# Replacements in a nanobody against an LprI family protein

The target is a lysozyme inhibitor LprI family protein from *Acinetobacter baumannii*.

Target sequence: MNECYKKEVQKSDKKIMQVYTNYKNTLSANEQKNLLEVQRSWISYKMKQCNFEVASYGTIAGQLHAQCMINMNNRRINELKYMQDCGLESSSNFCMNYRPA

Starting nanobody, numbered sequentially: QVQLVESGGGLVQAGGSLRLSCAASGFTFSTGYFWWYRQAPGKEREWVAAILGSGGSTWYADSVKGRFTISRDNAKNTVYLQMNSLKPEDTAVYYCNVLALPRGGLGGEYWGQGTQVTVSA

Computed backbone of the complex, before any changes:
């Protein structure tokens, strides 16, 4: 069972990296550098958040930690796709400023 | 405490190969997201390669795709950067970096001290 969840996290990580790369490729070189810094910070946040959520159990429960990682990836994928669509369909920062919570 | 120790740098002629090692301790190695960066004199540090998780996806900067390979050996708690077809512009200090979750602490970003790679024309 733990091996199954590890594979699902790996698949999820591959998906978010593809989505990230698709968005990155629409940006200027300077924007790409900045996006990398943002994405690395988000990865650090994800790891801290998921460790925090399972810490009260005294061990990292593989299933709970994996589900946290996948859920956070899915939310970030939606954010990255939204940012890409905003840049392609809008010429203003208005779209970015009204992102859903 | 998390420690990263790079090794394997040196002087090599253009067209040659080197393998860098990053020995890691102080966290569950299989959970670490590992990155290689490099910094040439007078330039900003730039990303080179990444490997996610215990056998996860690899990811490369365009300037090194097809020439460099990142890998990990979970039994040795070590990440490698195999560098082939080296060019003088690959000359830099190479740094290992991990985003990791140490036991009993908050996760974070950790860096090694770097290893010098010099590629002569």
């Amino acid at each position: 069972m733990n091996e199954c969840y590890k594979k699902e996290v790996q698949k999820s990580d591959k998906k978010i990296m593809q989505v990230y790369t698709n968005y990155k490729n629409t940006l200027s070189a300077n924007e790409q550098k900045n996006l990398l810094e943002v994405q690395r910070s988000w990865i650090s946040y994800k790891m801290k958040q998921c460790n925090f959520e399972v810490a009260s159990y005294g061990t990292i429960a593989g299933q709970l930690h994996a589900q946290c990682m996948i859920n956070m990836n899915n939310r970030r994928i939606n954010e990255l796709k939204y940012m890409q669509d905003c840049g392609l369909e809008s010429s203003s920062n208005f779209c970015m400023n009204y992102r859903p919570a | 405490q998390v420690q990263l120790v790079e090794s394997g740098g040196g002087l090599v002629q253009a067209g040659g190969s080197l393998r860098l090692s990053c020995a890691a301790s102080g966290f569950t190695f299989s959970t670490g997201y590992f990155w290689w960066y490099r910094q040439a004199p007078g330039k900003e540090r730039e990303w080179v390669a990444a490997i996610l998780g215990s056998g996860g996806s690899t990811w490369y900067a365009d300037s090194v795709k097809g020439r460099f390979t990142i890998s990990r050996d979970n039994a040795k708690n070590t990440v490698y950067l195999q560098m082939n077809s080296l060019k003088p512009e690959d000359t830099a200090v190479y740094y290992c970096n991990v985003l990791a979750l140490p036991r009993g602490g908050l996760g974070g970003e950790y860096w090694g001290q770097g290893t010098q790679v010099t590629v002569s024309a």

All structures and binding effects here are model predictions, and experiments might show otherwise.

## G55E + S57E + G105F + G108D

In the binder's CDR2, G55 grazes target Q10 and S57 target K14. In CDR3, G105 has no steady partner and G108 brushes target K48. Built from the starting design, the first template, this variant is predicted to be the weaker binder. It has no reliable pose, so no single replacement can be blamed.

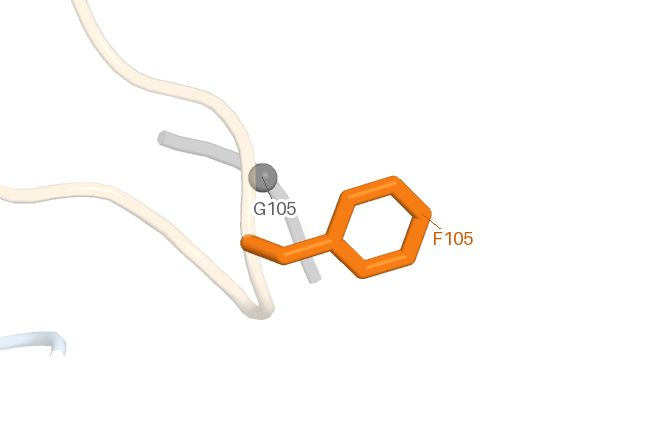
G105F on the earlier pose, with the old side chain gray, the new orange, and no target residue (blue elsewhere) near enough to draw. In every panel, a dashed line is a polar contact in that particular model; the text follows the consensus of the predictions, so the two can differ.

## Y33D

Y33 in CDR1 packs against target I43, M47 and M69 and hydrogen-bonds to target K46. Under Y33D, predicted affinity goes down. The pose is uncertain, but a short, charged aspartate probably cannot cover this hydrophobic patch as a ring does.

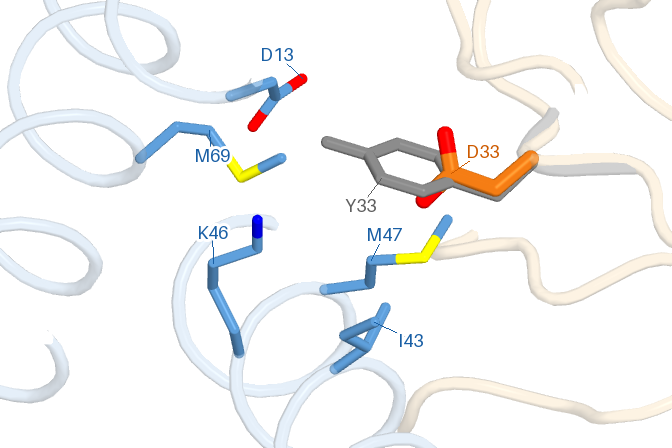
Y33D on the earlier pose, with target I43, K46, M47 and M69.

## G55M + S57N

G55 and S57 lie lightly against target Q10 and K14. Modeled together, these replacements hurt binding. No dependable complex emerges to separate their effects.

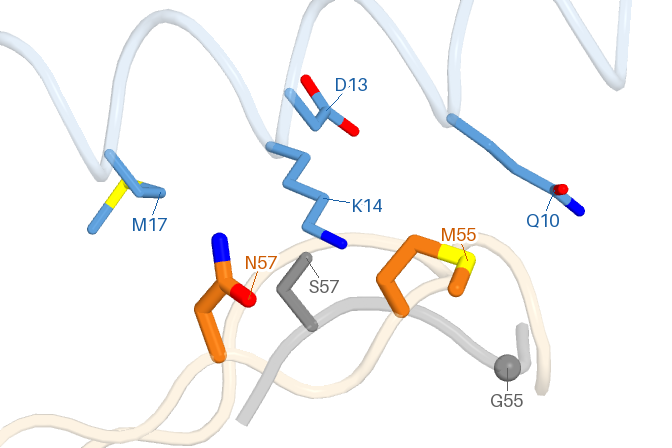
G55M + S57N with target Q10, D13, K14 and M17.

## G55V

Here only G55, beside target Q10, changes. With valine there, binding would probably be compromised. The placement is unclear, but CDR2 may need glycine's small size or backbone freedom.

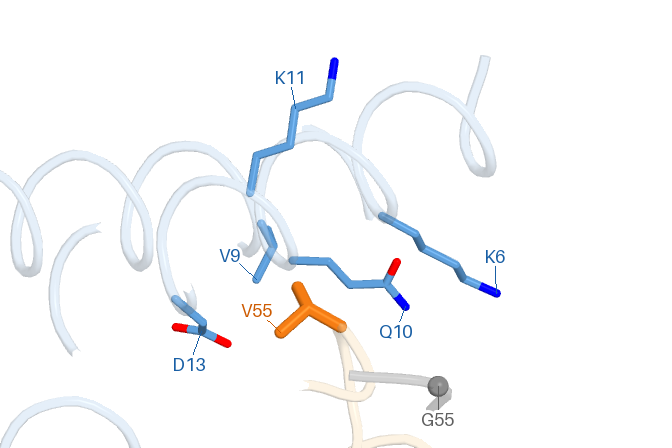
G55V on the earlier pose, with target V9, Q10 and D13.

## L52V + S57H + L99Q + A100Q

In CDR2, L52 packs against target D13 and S57 skims target K14. In CDR3, L99 rests on target M47, which A100 grazes. Modeling suggests that the binder loses affinity. No pose is convincing, though polar glutamines may suit the methionine poorly.

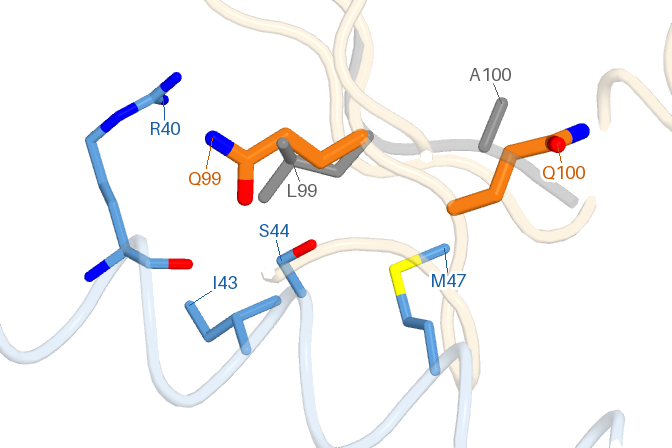
L99Q + A100Q on the earlier pose, with target I43, S44 and M47.

## S54Y

S54 in CDR2 makes no lasting target contact. The S54Y variant is predicted to bind more strongly than the template. Y54 packs against target K6 and V9, hydrogen-bonds to target H65, and makes a backbone hydrogen bond to target Q10. The longer side chain likely reaches helical surface that serine cannot. This variant becomes the template.

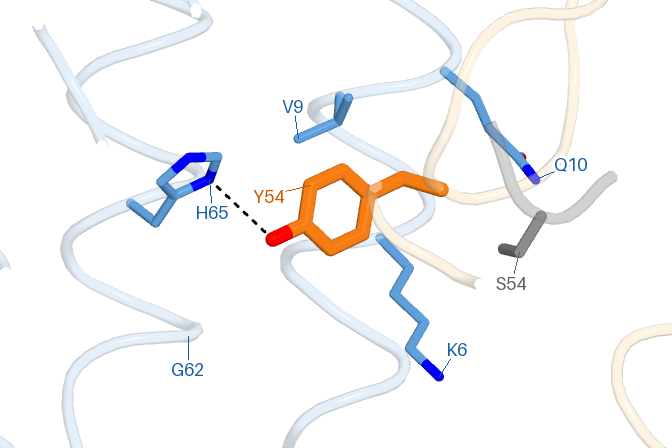
S54Y with target K6, V9, Q10 and H65.

## Y33Q + W59Y

Y33 covers target I43, M47 and M69, while W59 in CDR2 lies on target M17 and I43. Under these replacements, predicted affinity falls sharply. The pose is unresolved, but both reduce aromatic surface, which may leave these hydrophobic residues poorly covered.

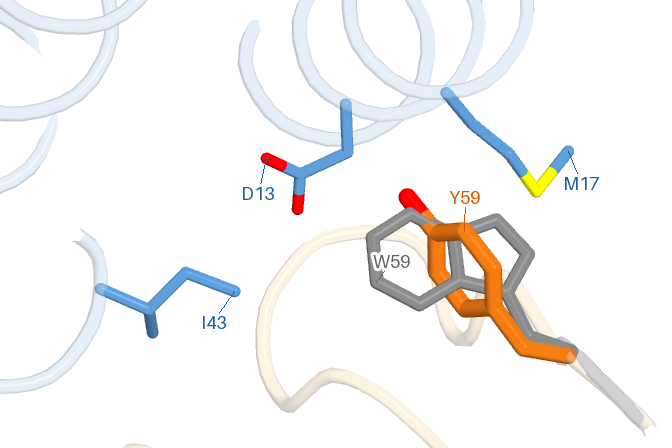
W59Y on the earlier pose, with target D13, M17 and I43.

## T31Y + L52M + G55R + G107D

T31 in CDR1 grazes target M47, and L52 packs against target D13. G55 and CDR3's G107 brush target Q10 and K48, respectively. In the model, this combination hurts binding badly. No trustworthy pose shows why, although losing G55 may again contribute.

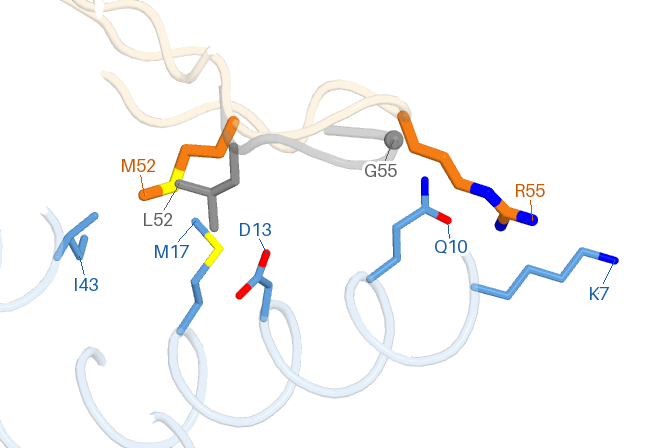
L52M + G55R with target Q10, D13, M17 and I43.

## L101G + G104L

In CDR3, L101 packs against target N51, while G104 has no steady partner. With both replaced, binding would probably be about the same. G101 only grazes target M47, N51 and H65, and L104 finds no partner. New packing of binder Y33, Y54 and P102 against target D13, Q10 and H65, respectively, may offset the lost leucine. The template stays.

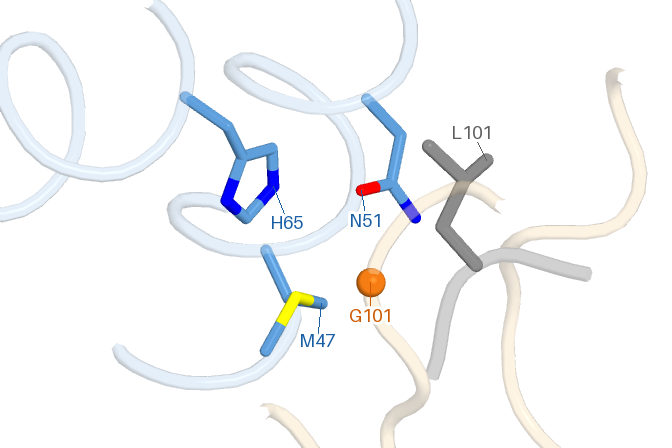
L101G, with the old binder laid on the new pose, beside target M47, N51 and H65.

## S57D + G107S

S57 skims target Q10, D13 and K14, and G107 skims target K48. Modeling suggests a loss of affinity. The pose is uncertain, so repulsion between binder D57 and target D13 is only a possibility.

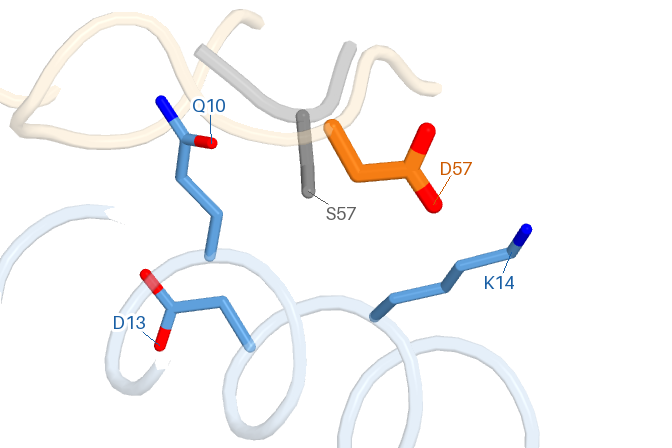
S57D with target Q10, D13 and K14.

## S57A + L99K + A100Y + L101R

S57 lies near target D13 and A100 near target M47. L99 packs against target I43, S44 and M47, and L101 against target N51. This variant is predicted to be a far weaker binder than the template. It has no credible pose, but the added positive charges may be unwelcome near target R40, K46 and K48.

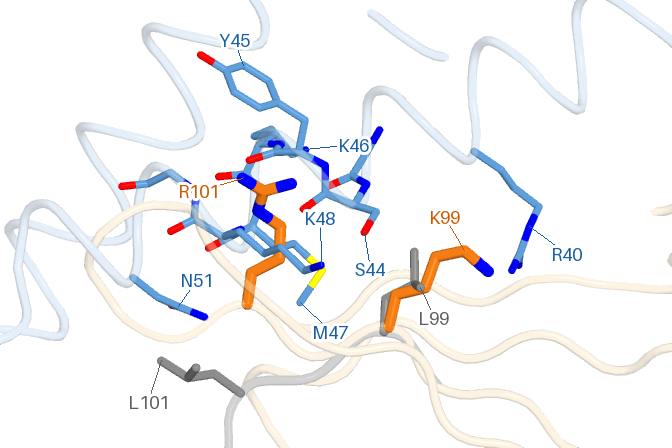
L99K + L101R on the earlier pose, with target R40, K46, M47, K48 and N51.

## S57T + L106F

S57 brushes target Q10, D13 and K14, and L106 in CDR3 brushes target K48. Under this pair, predicted affinity holds roughly steady. T57 adds a light touch on target M17, and F106 packs against target F52 and A55. These contacts bring no evident gain, and the template is unchanged.

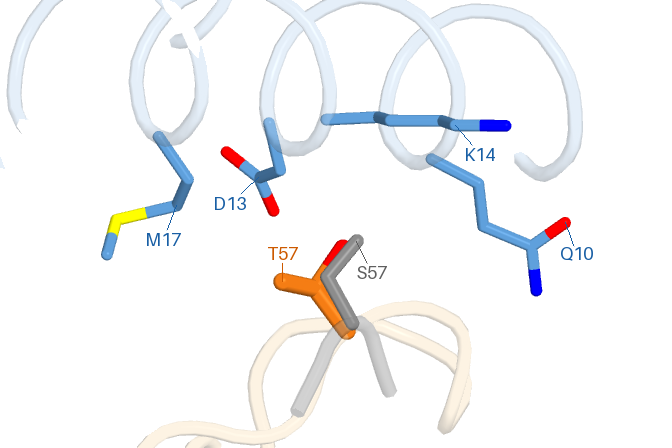
S57T with target Q10, D13, K14 and M17.

## T31Y

T31 makes only glancing contact with target M47. Modeled alone, T31Y neither clearly helps nor hurts binding. Y31 merely grazes target Y5 and M47, probably burying too little surface to matter in this pose. It is not carried forward.

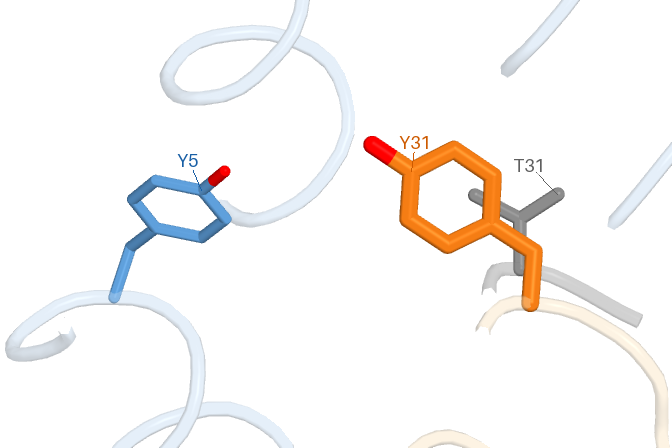
T31Y with target Y5.

## A100H

A100 sits at the edge of target M47. With histidine there, binding would probably be impaired. No firm pose explains this, though the ring may not fit this template's loop arrangement.

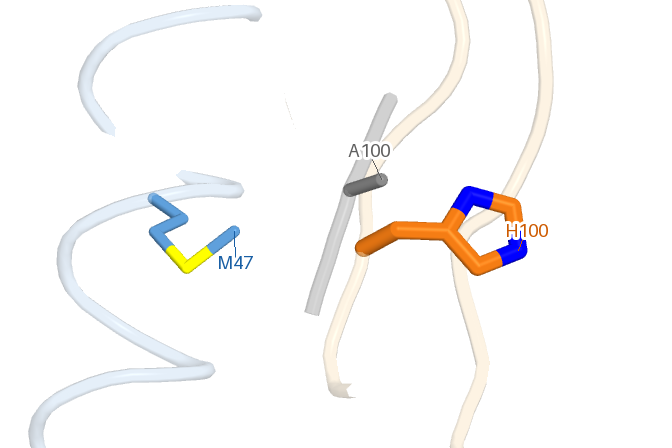
A100H with target M47.

## Y33R + G107Y

Y33 spans target I43, M47 and M69 and hydrogen-bonds to target K46, while G107 brushes target K48. Modeling suggests a large loss of affinity. The placement is unreliable, but arginine would plausibly disturb the hydrophobic patch and repel target K46.

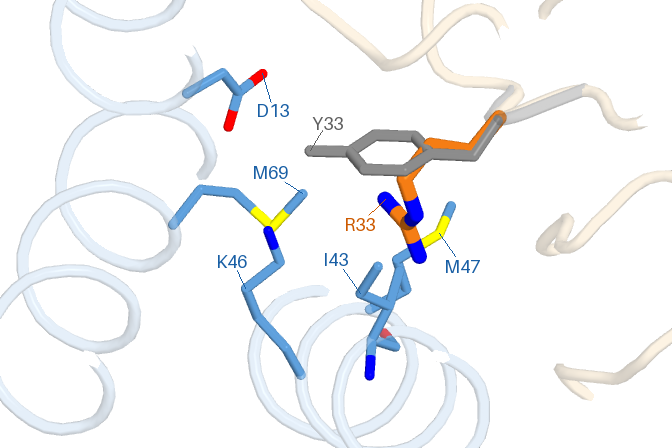
Y33R on the earlier pose, with target I43, K46, M47 and M69.

## Y33I + W35D + A100I + L101T

In CDR1, Y33 covers target I43, M47 and M69, and W35 packs against target R40 and I43. A100 grazes target M47, and L101 rests on target N51. This variant is predicted to bind far more weakly than the template. No pose is dependable, but removing the CDR1 rings likely strips the interface's center.

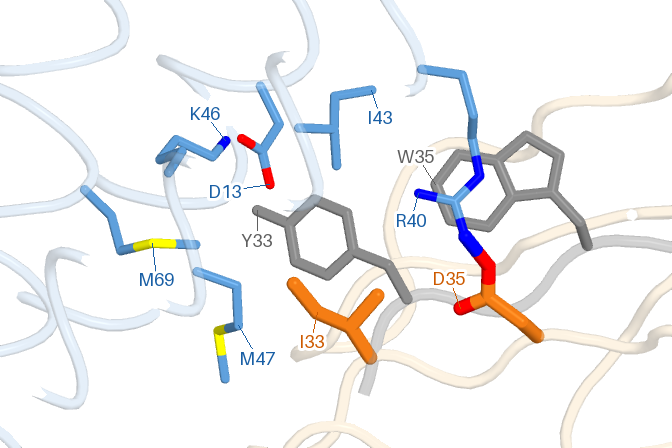
Y33I + W35D with target R40, I43, K46, M47 and M69.

## T28D + T31Y + G53D + L101G

T28 in CDR1 has no steady partner, T31 grazes target M47, G53 in CDR2 grazes target D13, and L101 packs against target N51. Under these replacements, predicted affinity goes up, and the variant becomes the template.

The pose shifts. D28 forms a salt bridge with target K6, to which binder S30 now hydrogen-bonds. Y31 packs against target K6, V9 and H65, and hydrogen-bonds to H65 and the target's A66 backbone. D53 rests on target Q10, while G101 touches the target only lightly. Binder Y33 gains packing on target D13 and K46, but binder W35, Y37 and L52 lose theirs on target I43, R40 and D13, respectively.

T31Y alone and L101G with G104L were about neutral, so the gain may depend on the combination seating CDR1 against the target's first helix.

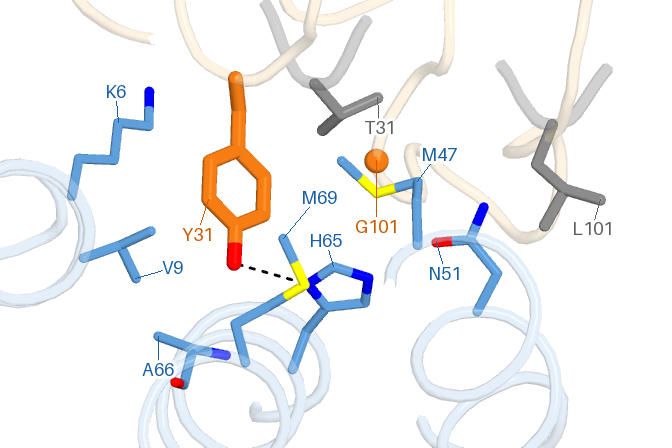
T31Y + L101G with target K6, V9, N51, H65 and A66.

## S57I + A100H

S57 now skims target K14 and M17, and A100 makes a backbone hydrogen bond to target N51. In the model, this pair helps binding, and both replacements are kept.

I57 packs against target D13, K14 and M17, and H100 preserves the backbone bond. Binder W35, P102 and L106 gain packing on target I43, A61 and A55, respectively, while binder Y54 loses its packing on target Q10. Isoleucine plausibly fills space that serine left open. A100H was unfavorable on the earlier template, so either the shifted pose accommodates it or I57 outweighs its cost.

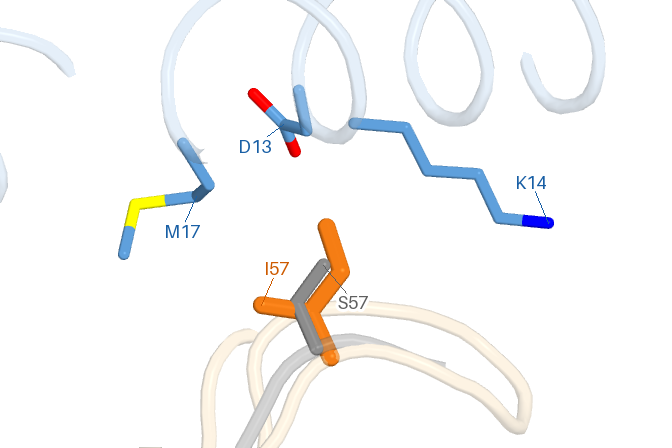
S57I with target D13, K14 and M17.

## What this target wants from a binder

The best design carries T28D + T31Y + G53D + S54Y + S57I + A100H + L101G. It is predicted to bind far better than the start, with moderate confidence in the interface.

Final sequence: QVQLVESGGGLVQAGGSLRLSCAASGFDFSYGYFWWYRQAPGKEREWVAAILDYGGITWYADSVKGRFTISRDNAKNTVYLQMNSLKPEDTAVYYCNVLHGPRGGLGGEYWGQGTQVTVSA

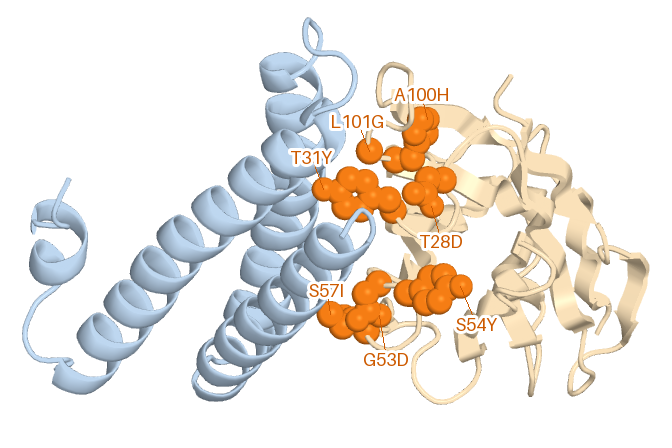
The final complex, with the target pale blue, the binder pale orange and the changed side chains as orange spheres.

The predictions favor an aromatic core: binder Y33 over target I43, M47 and M69, with its hydroxyl available to target D13 and K46, flanked by binder W35 on target R40 and I43 and binder W59 around target M17. Nonpolar binder residues extend this core, with I57 on target M17 and L99 on target M47.

Around it, the models favor tyrosine reaching target K6, V9 and H65. Binder Y54 first fills this role, and Y31 holds it in the final pose. Acidic binder residues complement the target's lysines, D28 pairing with K6 and E109 with K48.

The predictions argue against replacing binder Y33 or G55, since every variant that does so fares worse. Less certainly, because the evidence comes from combinations, they disfavor acids at binder position 57 and positive charges at 99 and 101.